# Binder substitutions against a PqqD family protein

The target is a PqqD family protein from Pseudonocardiaceae.

Target sequence: MEHTIPLRRADVRTRRYRGVLVIATSERAFELNEEAEFVFRAIDGAATVHDIAARLADRYRYALLDAIADTWALVEALAERNVVVTAPGQAGATSSYGWTSPSAL

Starting minibinder: QNERDKTLIEVNLDGGKSTLTVYLSKDRKEAEREIRELRKQAKTPAERDAVDRIEFIANEWYNGWPDQ

Every structure and binding outcome here comes from computation, and none from experiment.

## The binder's C-terminal loop and second helix

What is the expected binding outcome of p.Trp65Ser in the binder's C-terminal loop?

Result: Likely comparable to the starting design, which remains the parent sequence. Trp65 lies against target Arg13, Arg15, Val22 and Ala24 and makes a backbone hydrogen bond to Arg15, whereas serine keeps no lasting contact. The pose shifts, and binder Trp61 leaves target Arg28 and Ala29 for Arg13, Thr14 and Arg15. This second tryptophan may compensate for the missing ring.

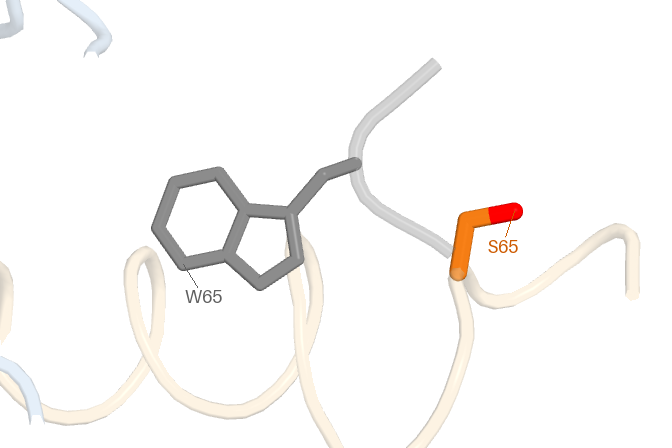
The site of p.Trp65Ser, with the old binder laid onto the new pose, the old side chain gray and the new one orange; target residues, blue in close-ups, are too distant to be drawn. Only one of the repeated predictions is pictured each time, with dashes for its possible hydrogen bonds; the description keeps to bonds found in a majority of the models.

Does p.Asp52Glu, in the second helix, help or hurt predicted binding?

Result: Neither, so the parent sequence stays. Asp52 rests against target Arg18 and forms a salt bridge with it. The longer glutamate loses the packing but keeps the bridge, suggesting that either acid can serve here.

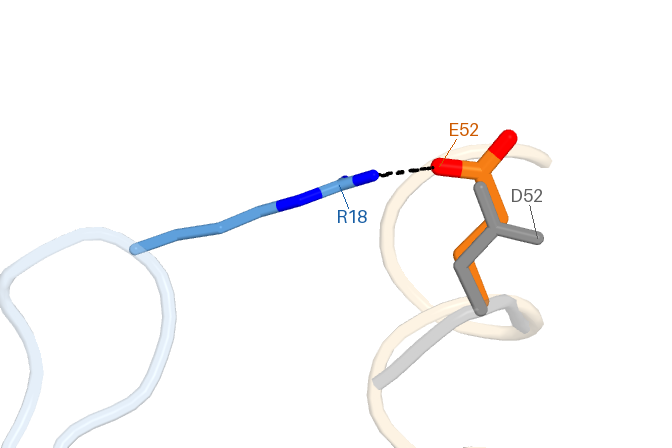
The p.Asp52Glu substitution beside target Arg18.

Would p.Asp67Arg, near the C-terminus, be likely to compromise the binder's hold on the target?

Result: Unlikely; the modelled hold stays about the same, and the substitution is not kept. Asp67 only grazes target Arg15, and arginine finds no stable partner. Neighboring loop residues gain contacts with target Arg13, Thr14 and Ala24, while binder Asp52 loses its bridge to Arg18 and binder Phe56 leaves Arg15. The charge reversal is probably tolerated because position 67 contributes so little directly.

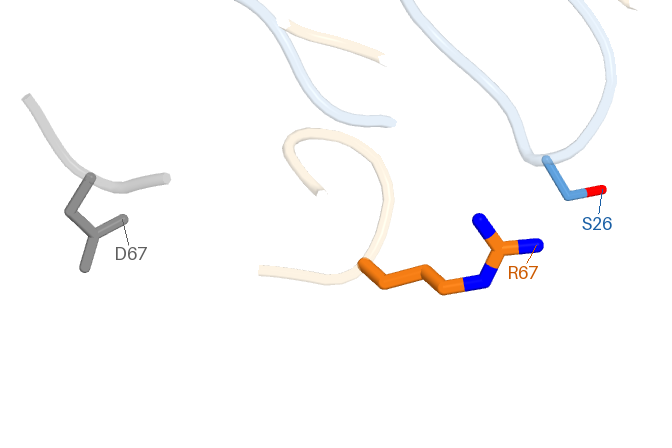
The p.Asp67Arg substitution near target Ser26, with the old binder laid onto the new pose.

What would you expect p.Arg53Gln, in the second helix, to do to binding strength?

Result: Probably weaken it greatly, so Arg53 stays. The arginine packs against target Tyr17 and Glu31 and forms a salt bridge with Glu31. Glutamine keeps both packing contacts but offers only a neutral hydrogen bond in place of the bridge. New contacts from binder Ile57 and Trp61 do not make up the difference, which points to the positive charge as important.

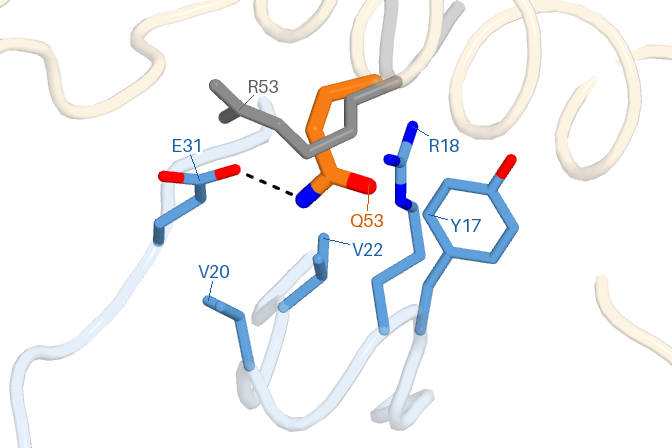
The p.Arg53Gln substitution among target Tyr17, Arg18, Val20, Val22 and Glu31.

## The binder's first strand

How is p.Leu8Pro, in the first strand, expected to bind relative to the parent sequence?

Result: Likely better, and this candidate becomes the parent sequence. Leu8 lies against target Arg28 and pairs its backbone with Glu27 and Ala29. Proline keeps the Arg28 contact and the Ala29 hydrogen bond but, having no amide hydrogen, gives up the bond to Glu27. Binder Trp61 also loses contact with target Ala29. These losses do not explain the gain; one possibility is that the proline ring holds the backbone in a shape suited to pairing.

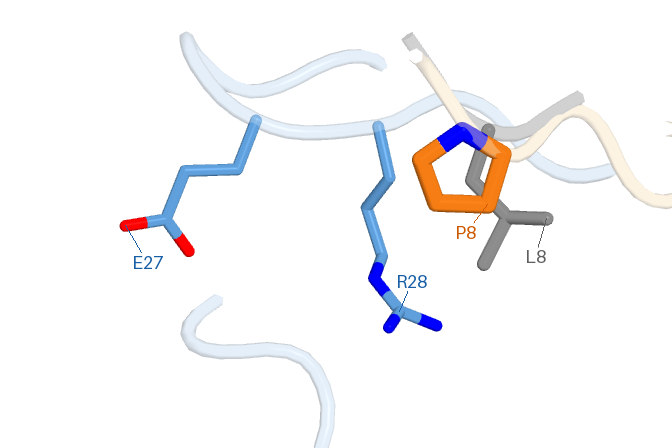
The p.Leu8Pro substitution beside target Glu27 and Arg28.

Is p.Ile9Tyr, one step along the strand, predicted to help or hurt?

Result: It hurts, and Ile9 is retained. Isoleucine makes only glancing contact with target Ala29. Tyrosine settles against that residue, but binder Trp65 loses a backbone hydrogen bond that it makes to target Arg13 in the parent sequence. Isoleucine, branched at its beta carbon, favors strands, so its value may lie in supporting the binder's own structure.

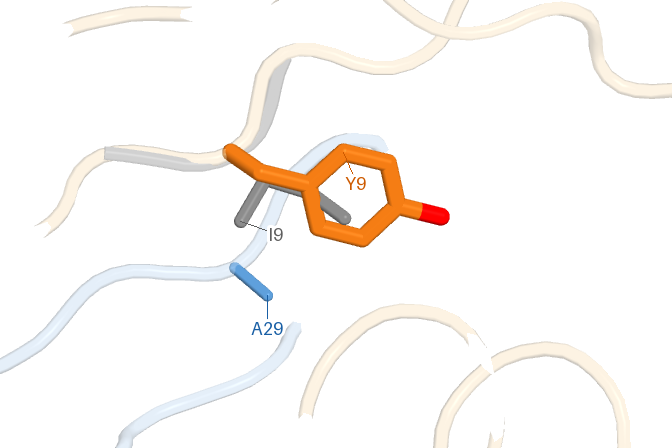
The p.Ile9Tyr substitution beside target Ala29, with the old binder laid onto the new pose.

Is p.Thr7Leu, in the same strand, likely to loosen the binder's grip?

Result: Unlikely; the predicted grip tightens, and Leu7 joins Pro8 in the parent sequence. Thr7 just brushes target Glu27 and Arg28, whereas leucine packs against Arg28, plausibly along the nonpolar stem of that side chain. Binder Lys26 also gains a salt bridge to target Glu27, and binder Trp65 a hydrogen bond to the backbone of target Thr14. The benefit may therefore be partly indirect.

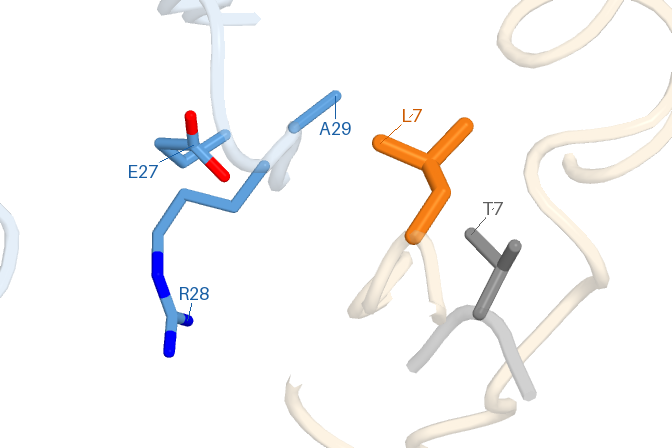
The p.Thr7Leu substitution beside target Glu27, Arg28 and Ala29.

## The second helix and the loop beyond it

What effect, if any, would you expect from p.Ile54Leu in the second helix?

Result: Probably none on binding, and the parent sequence stands. Neither side chain makes lasting contact with the target, and the two are alike in size and hydrophobicity. Binder Arg53 and Ile57 pick up contacts with target Arg18 and Glu31, respectively, while binder Trp65 loses its bond to target Thr14, with little net effect.

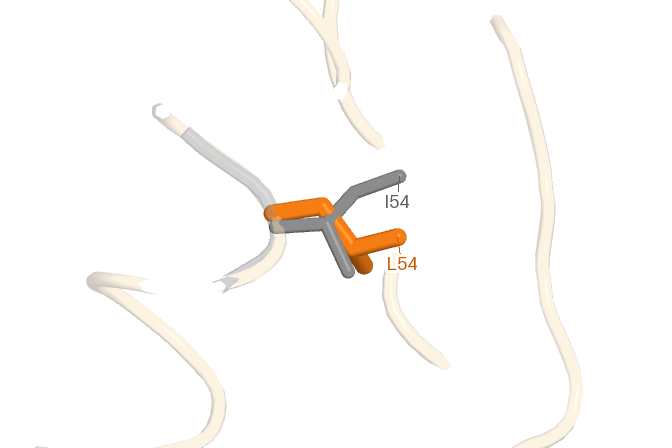
The site of p.Ile54Leu, with no target residue near enough to be drawn.

What binding outcome is expected for p.Gly64Ser in the C-terminal loop?

Result: Likely similar to the parent sequence, which is retained. Gly64 skims target Arg13, and serine holds no contact. Binder Phe56 loses its packing with target Arg15, and binder Trp65 loses its Thr14 bond and Val22 contact. The loop seems able to absorb a small side chain and some rearrangement.

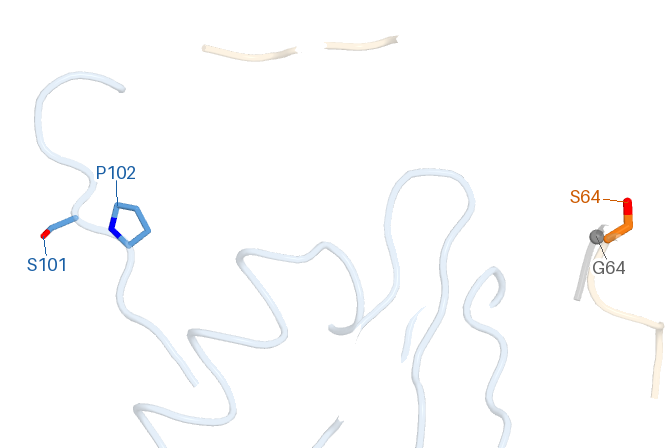
The p.Gly64Ser substitution near target Ser101 and Pro102.

## Along the paired strands

Does p.Val11Glu, in the first strand, help or hurt the modelled interaction?

Result: It hurts badly, and Val11 stays. Valine rests against target Glu31. The glutamate candidate cannot be placed on the target with confidence, so its contacts are unknown. A reasonable inference is that an acid is repelled by Glu31, and the strand may also miss valine's compact, nonpolar shape.

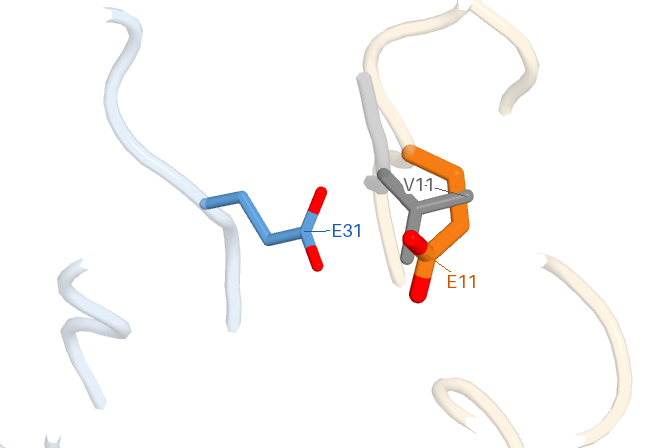
The p.Val11Glu substitution beside target Glu31, with the variant laid onto the earlier design's pose.

Would p.Pro8Glu be expected to compromise the binder's hold?

Result: Yes, it likely would, so Pro8 is kept. Glutamate preserves proline's contacts with target Arg28 and Ala29, restores the backbone bond to Glu27 and adds a salt bridge to Arg28. Elsewhere, binder Trp61 loses target Thr25 and Ser26 and binder Trp65 loses its Thr14 bond, although binder Glu60 and Trp65 gain contacts with target Arg15. Both leucine and glutamate make the Glu27 bond yet fare worse than proline, consistent with rigidity mattering more here.

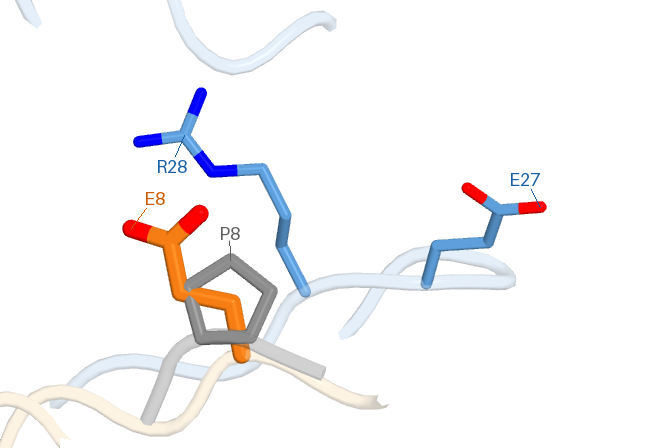
The p.Pro8Glu substitution beside target Glu27 and Arg28.

## Around target Arg13 and Tyr17

What do you expect p.Trp65Leu, in the C-terminal loop, to do to binding strength?

Result: Probably weaken it, and Trp65 remains. In the current parent sequence, tryptophan covers target Arg13, Thr14, Arg15, Val22 and Ala24 and hydrogen bonds to Arg13 and Thr14. Leucine retains only packing with Arg13. Serine was tolerated in the starting design, but there binder Trp61 moved onto this patch. No such replacement appears here, suggesting that the patch favors a broad ring from one position or the other.

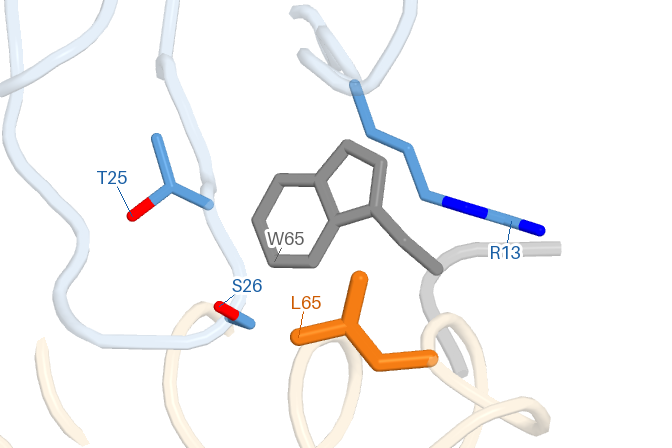
The p.Trp65Leu substitution near target Arg13, Thr25 and Ser26, with the old binder laid onto the new pose.

How should p.Arg53Tyr, in the second helix, compare with the parent sequence in predicted binding?

Result: Likely much worse, so it is set aside. Tyrosine still lies against target Tyr17 and Glu31 but cannot form arginine's salt bridge. Binder Glu10 and Asn12 also lose backbone hydrogen bonds to Glu31, and binder Val11 loses its packing there, despite a few new contacts, including a different Asn12 bond to Glu31. Both neutral replacements keep the packing at position 53 and fare poorly, strengthening the case for the charge.

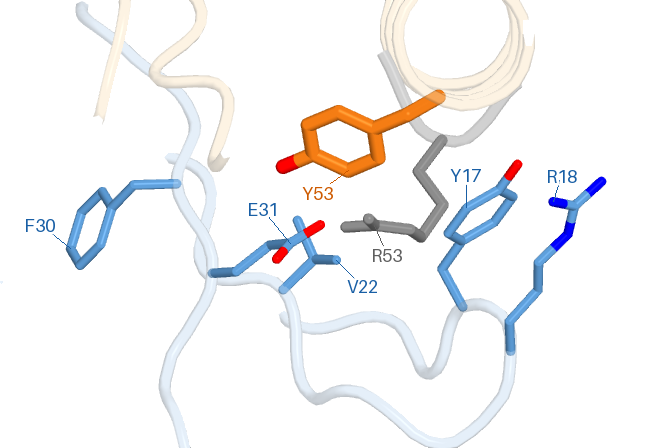
The p.Arg53Tyr substitution among target Tyr17, Arg18, Val22, Phe30 and Glu31.

Is p.Gly64Asn, in the C-terminal loop, expected to help or hurt?

Result: Neither, and Gly64 stays. Asparagine packs against and hydrogen bonds to target Arg13, which glycine scarcely reaches. Meanwhile, binder Trp65 exchanges its Thr14 bond and its Arg15 and Val22 packing for contacts with target Thr25 and Ser26. The gains and losses appear to cancel.

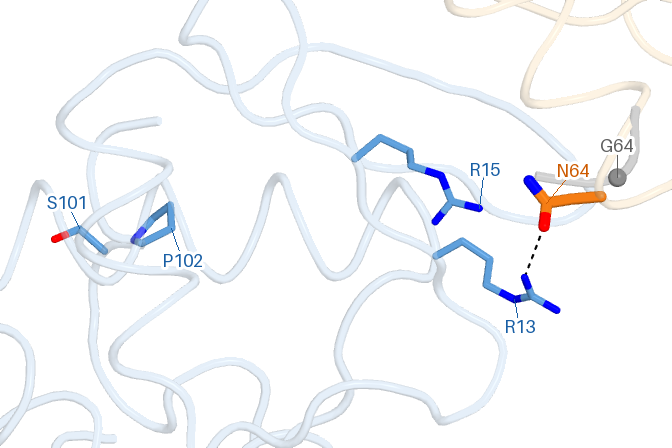
The p.Gly64Asn substitution near target Arg13, Arg15, Ser101 and Pro102.

## The first strand and the binder's loops

Would p.Leu7Phe, in the first strand, be likely to weaken the hold on the target?

Result: Yes, it probably would, and Leu7 is retained. Phenylalanine extends leucine's contact with target Arg28 to Glu27 and Ala29. However, binder Trp61 loses target Thr25 and Ser26, and binder Trp65 loses its Thr14 bond. The larger ring may disturb the seating of the two tryptophans.

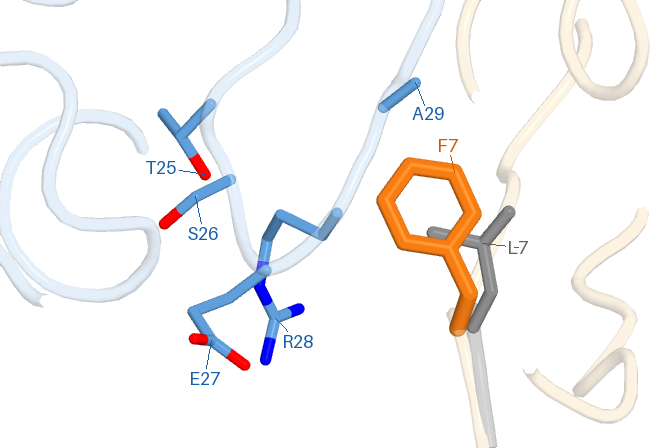
The p.Leu7Phe substitution beside target Thr25, Ser26, Glu27, Arg28 and Ala29.

What change in binding, if any, would you predict for p.Trp65Phe in the C-terminal loop?

Result: Probably next to none, and the parent sequence is unchanged. Phenylalanine loses tryptophan's hydrogen bonds to target Arg13 and Thr14 but still covers Arg13, Thr14, Arg15, Val22 and Ala24. Set beside the leucine candidate, this suggests that aromatic coverage matters more than those bonds. Flat rings suit both arginine side chains and small nonpolar residues.

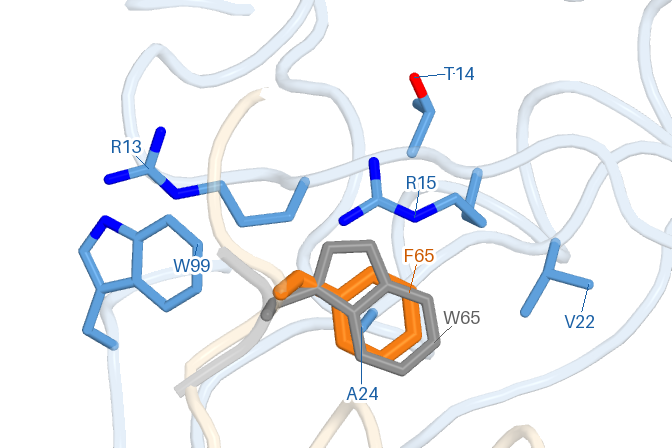
The p.Trp65Phe substitution among target Arg13, Thr14, Arg15, Val22, Ala24 and Trp99.

What is the expected outcome of p.Lys26Glu, in another binder loop?

Result: Likely poorer binding than the parent sequence, so Lys26 stays. Lysine forms a salt bridge with target Glu27, whereas glutamate carries the same charge as that partner and makes no stable contact. Binder Trp61 also loses its bond to target Thr25, and binder Trp65 its Thr14 bond and Val22 packing. The broken charge pair is a plausible cause.

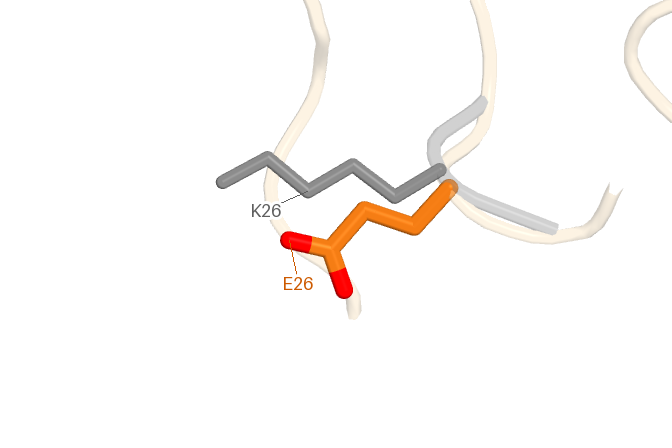
The site of p.Lys26Glu, with the old binder laid onto the new pose and no target residue near enough to be drawn.

Does p.Ile9Gln, in the first strand, help or hurt predicted binding?

Result: It hurts greatly, and Ile9 is kept. Both side chains only graze target Ala29, so direct contact does not explain the drop. Binder Leu7, Lys26 and Trp61 lose their interactions with target Arg28, Glu27 and Thr25, respectively, while binder Glu60 and Trp65 gain contacts with target Arg15. As with tyrosine, removing a beta-branched hydrophobic residue may unsettle the strand that positions other contacts.

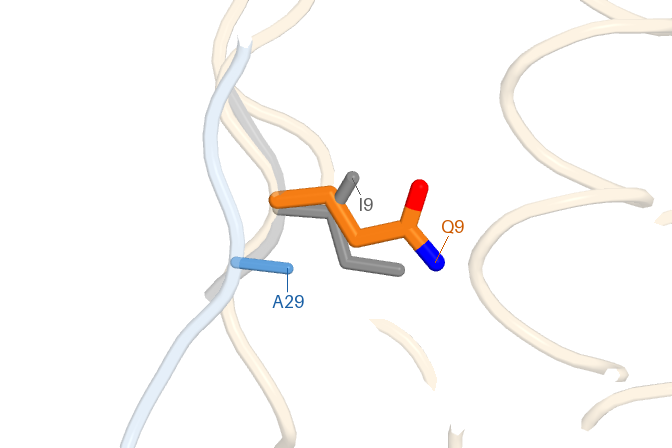
The p.Ile9Gln substitution beside target Ala29.

## The whole interface

The best design is p.Thr7Leu+p.Leu8Pro. It is predicted to bind far better than the starting design, and its interface is modelled with confidence.

Final sequence: QNERDKLPIEVNLDGGKSTLTVYLSKDRKEAEREIRELRKQAKTPAERDAVDRIEFIANEWYNGWPDQ

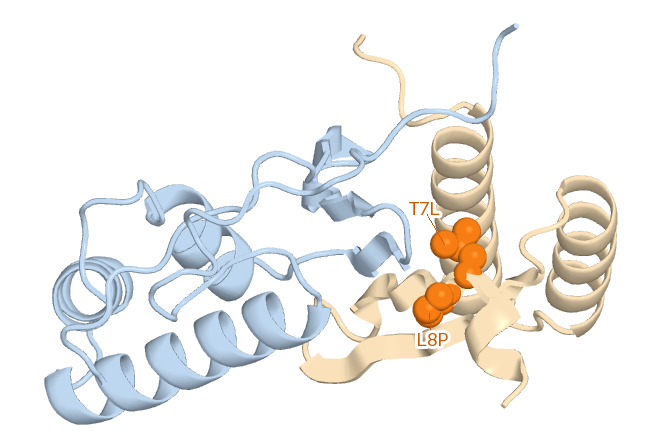
The final complex, with the target pale blue, the binder pale orange and the side chains that differ from the start shown as orange spheres.

The predictions favor a binder strand paired with the target's backbone at Ala29 and Glu31. That strand does best with a medium-sized aliphatic residue at position 7, proline at 8, and beta-branched hydrophobic residues at 9 and 11. Binder Glu10, never varied, contributes backbone bonds and salt bridges to target Arg28 and Arg81.

Beyond the strand, they favor arginine at binder position 53 against target Glu31 and Tyr17, lysine at 26 opposite target Glu27, and an aromatic ring at 65 over target Arg13, Thr14, Arg15, Val22 and Ala24. Either acid suits position 52 beside target Arg18, and positions 54, 64 and 67 tolerate the substitutions tried.

The predictions disfavor neutral replacements at 53, glutamate at 8, 11 or 26, tyrosine or glutamine at 9, phenylalanine at 7 and leucine at 65. Extra contacts at one position are no guarantee of better predicted binding, particularly when the binder's tryptophans lose theirs.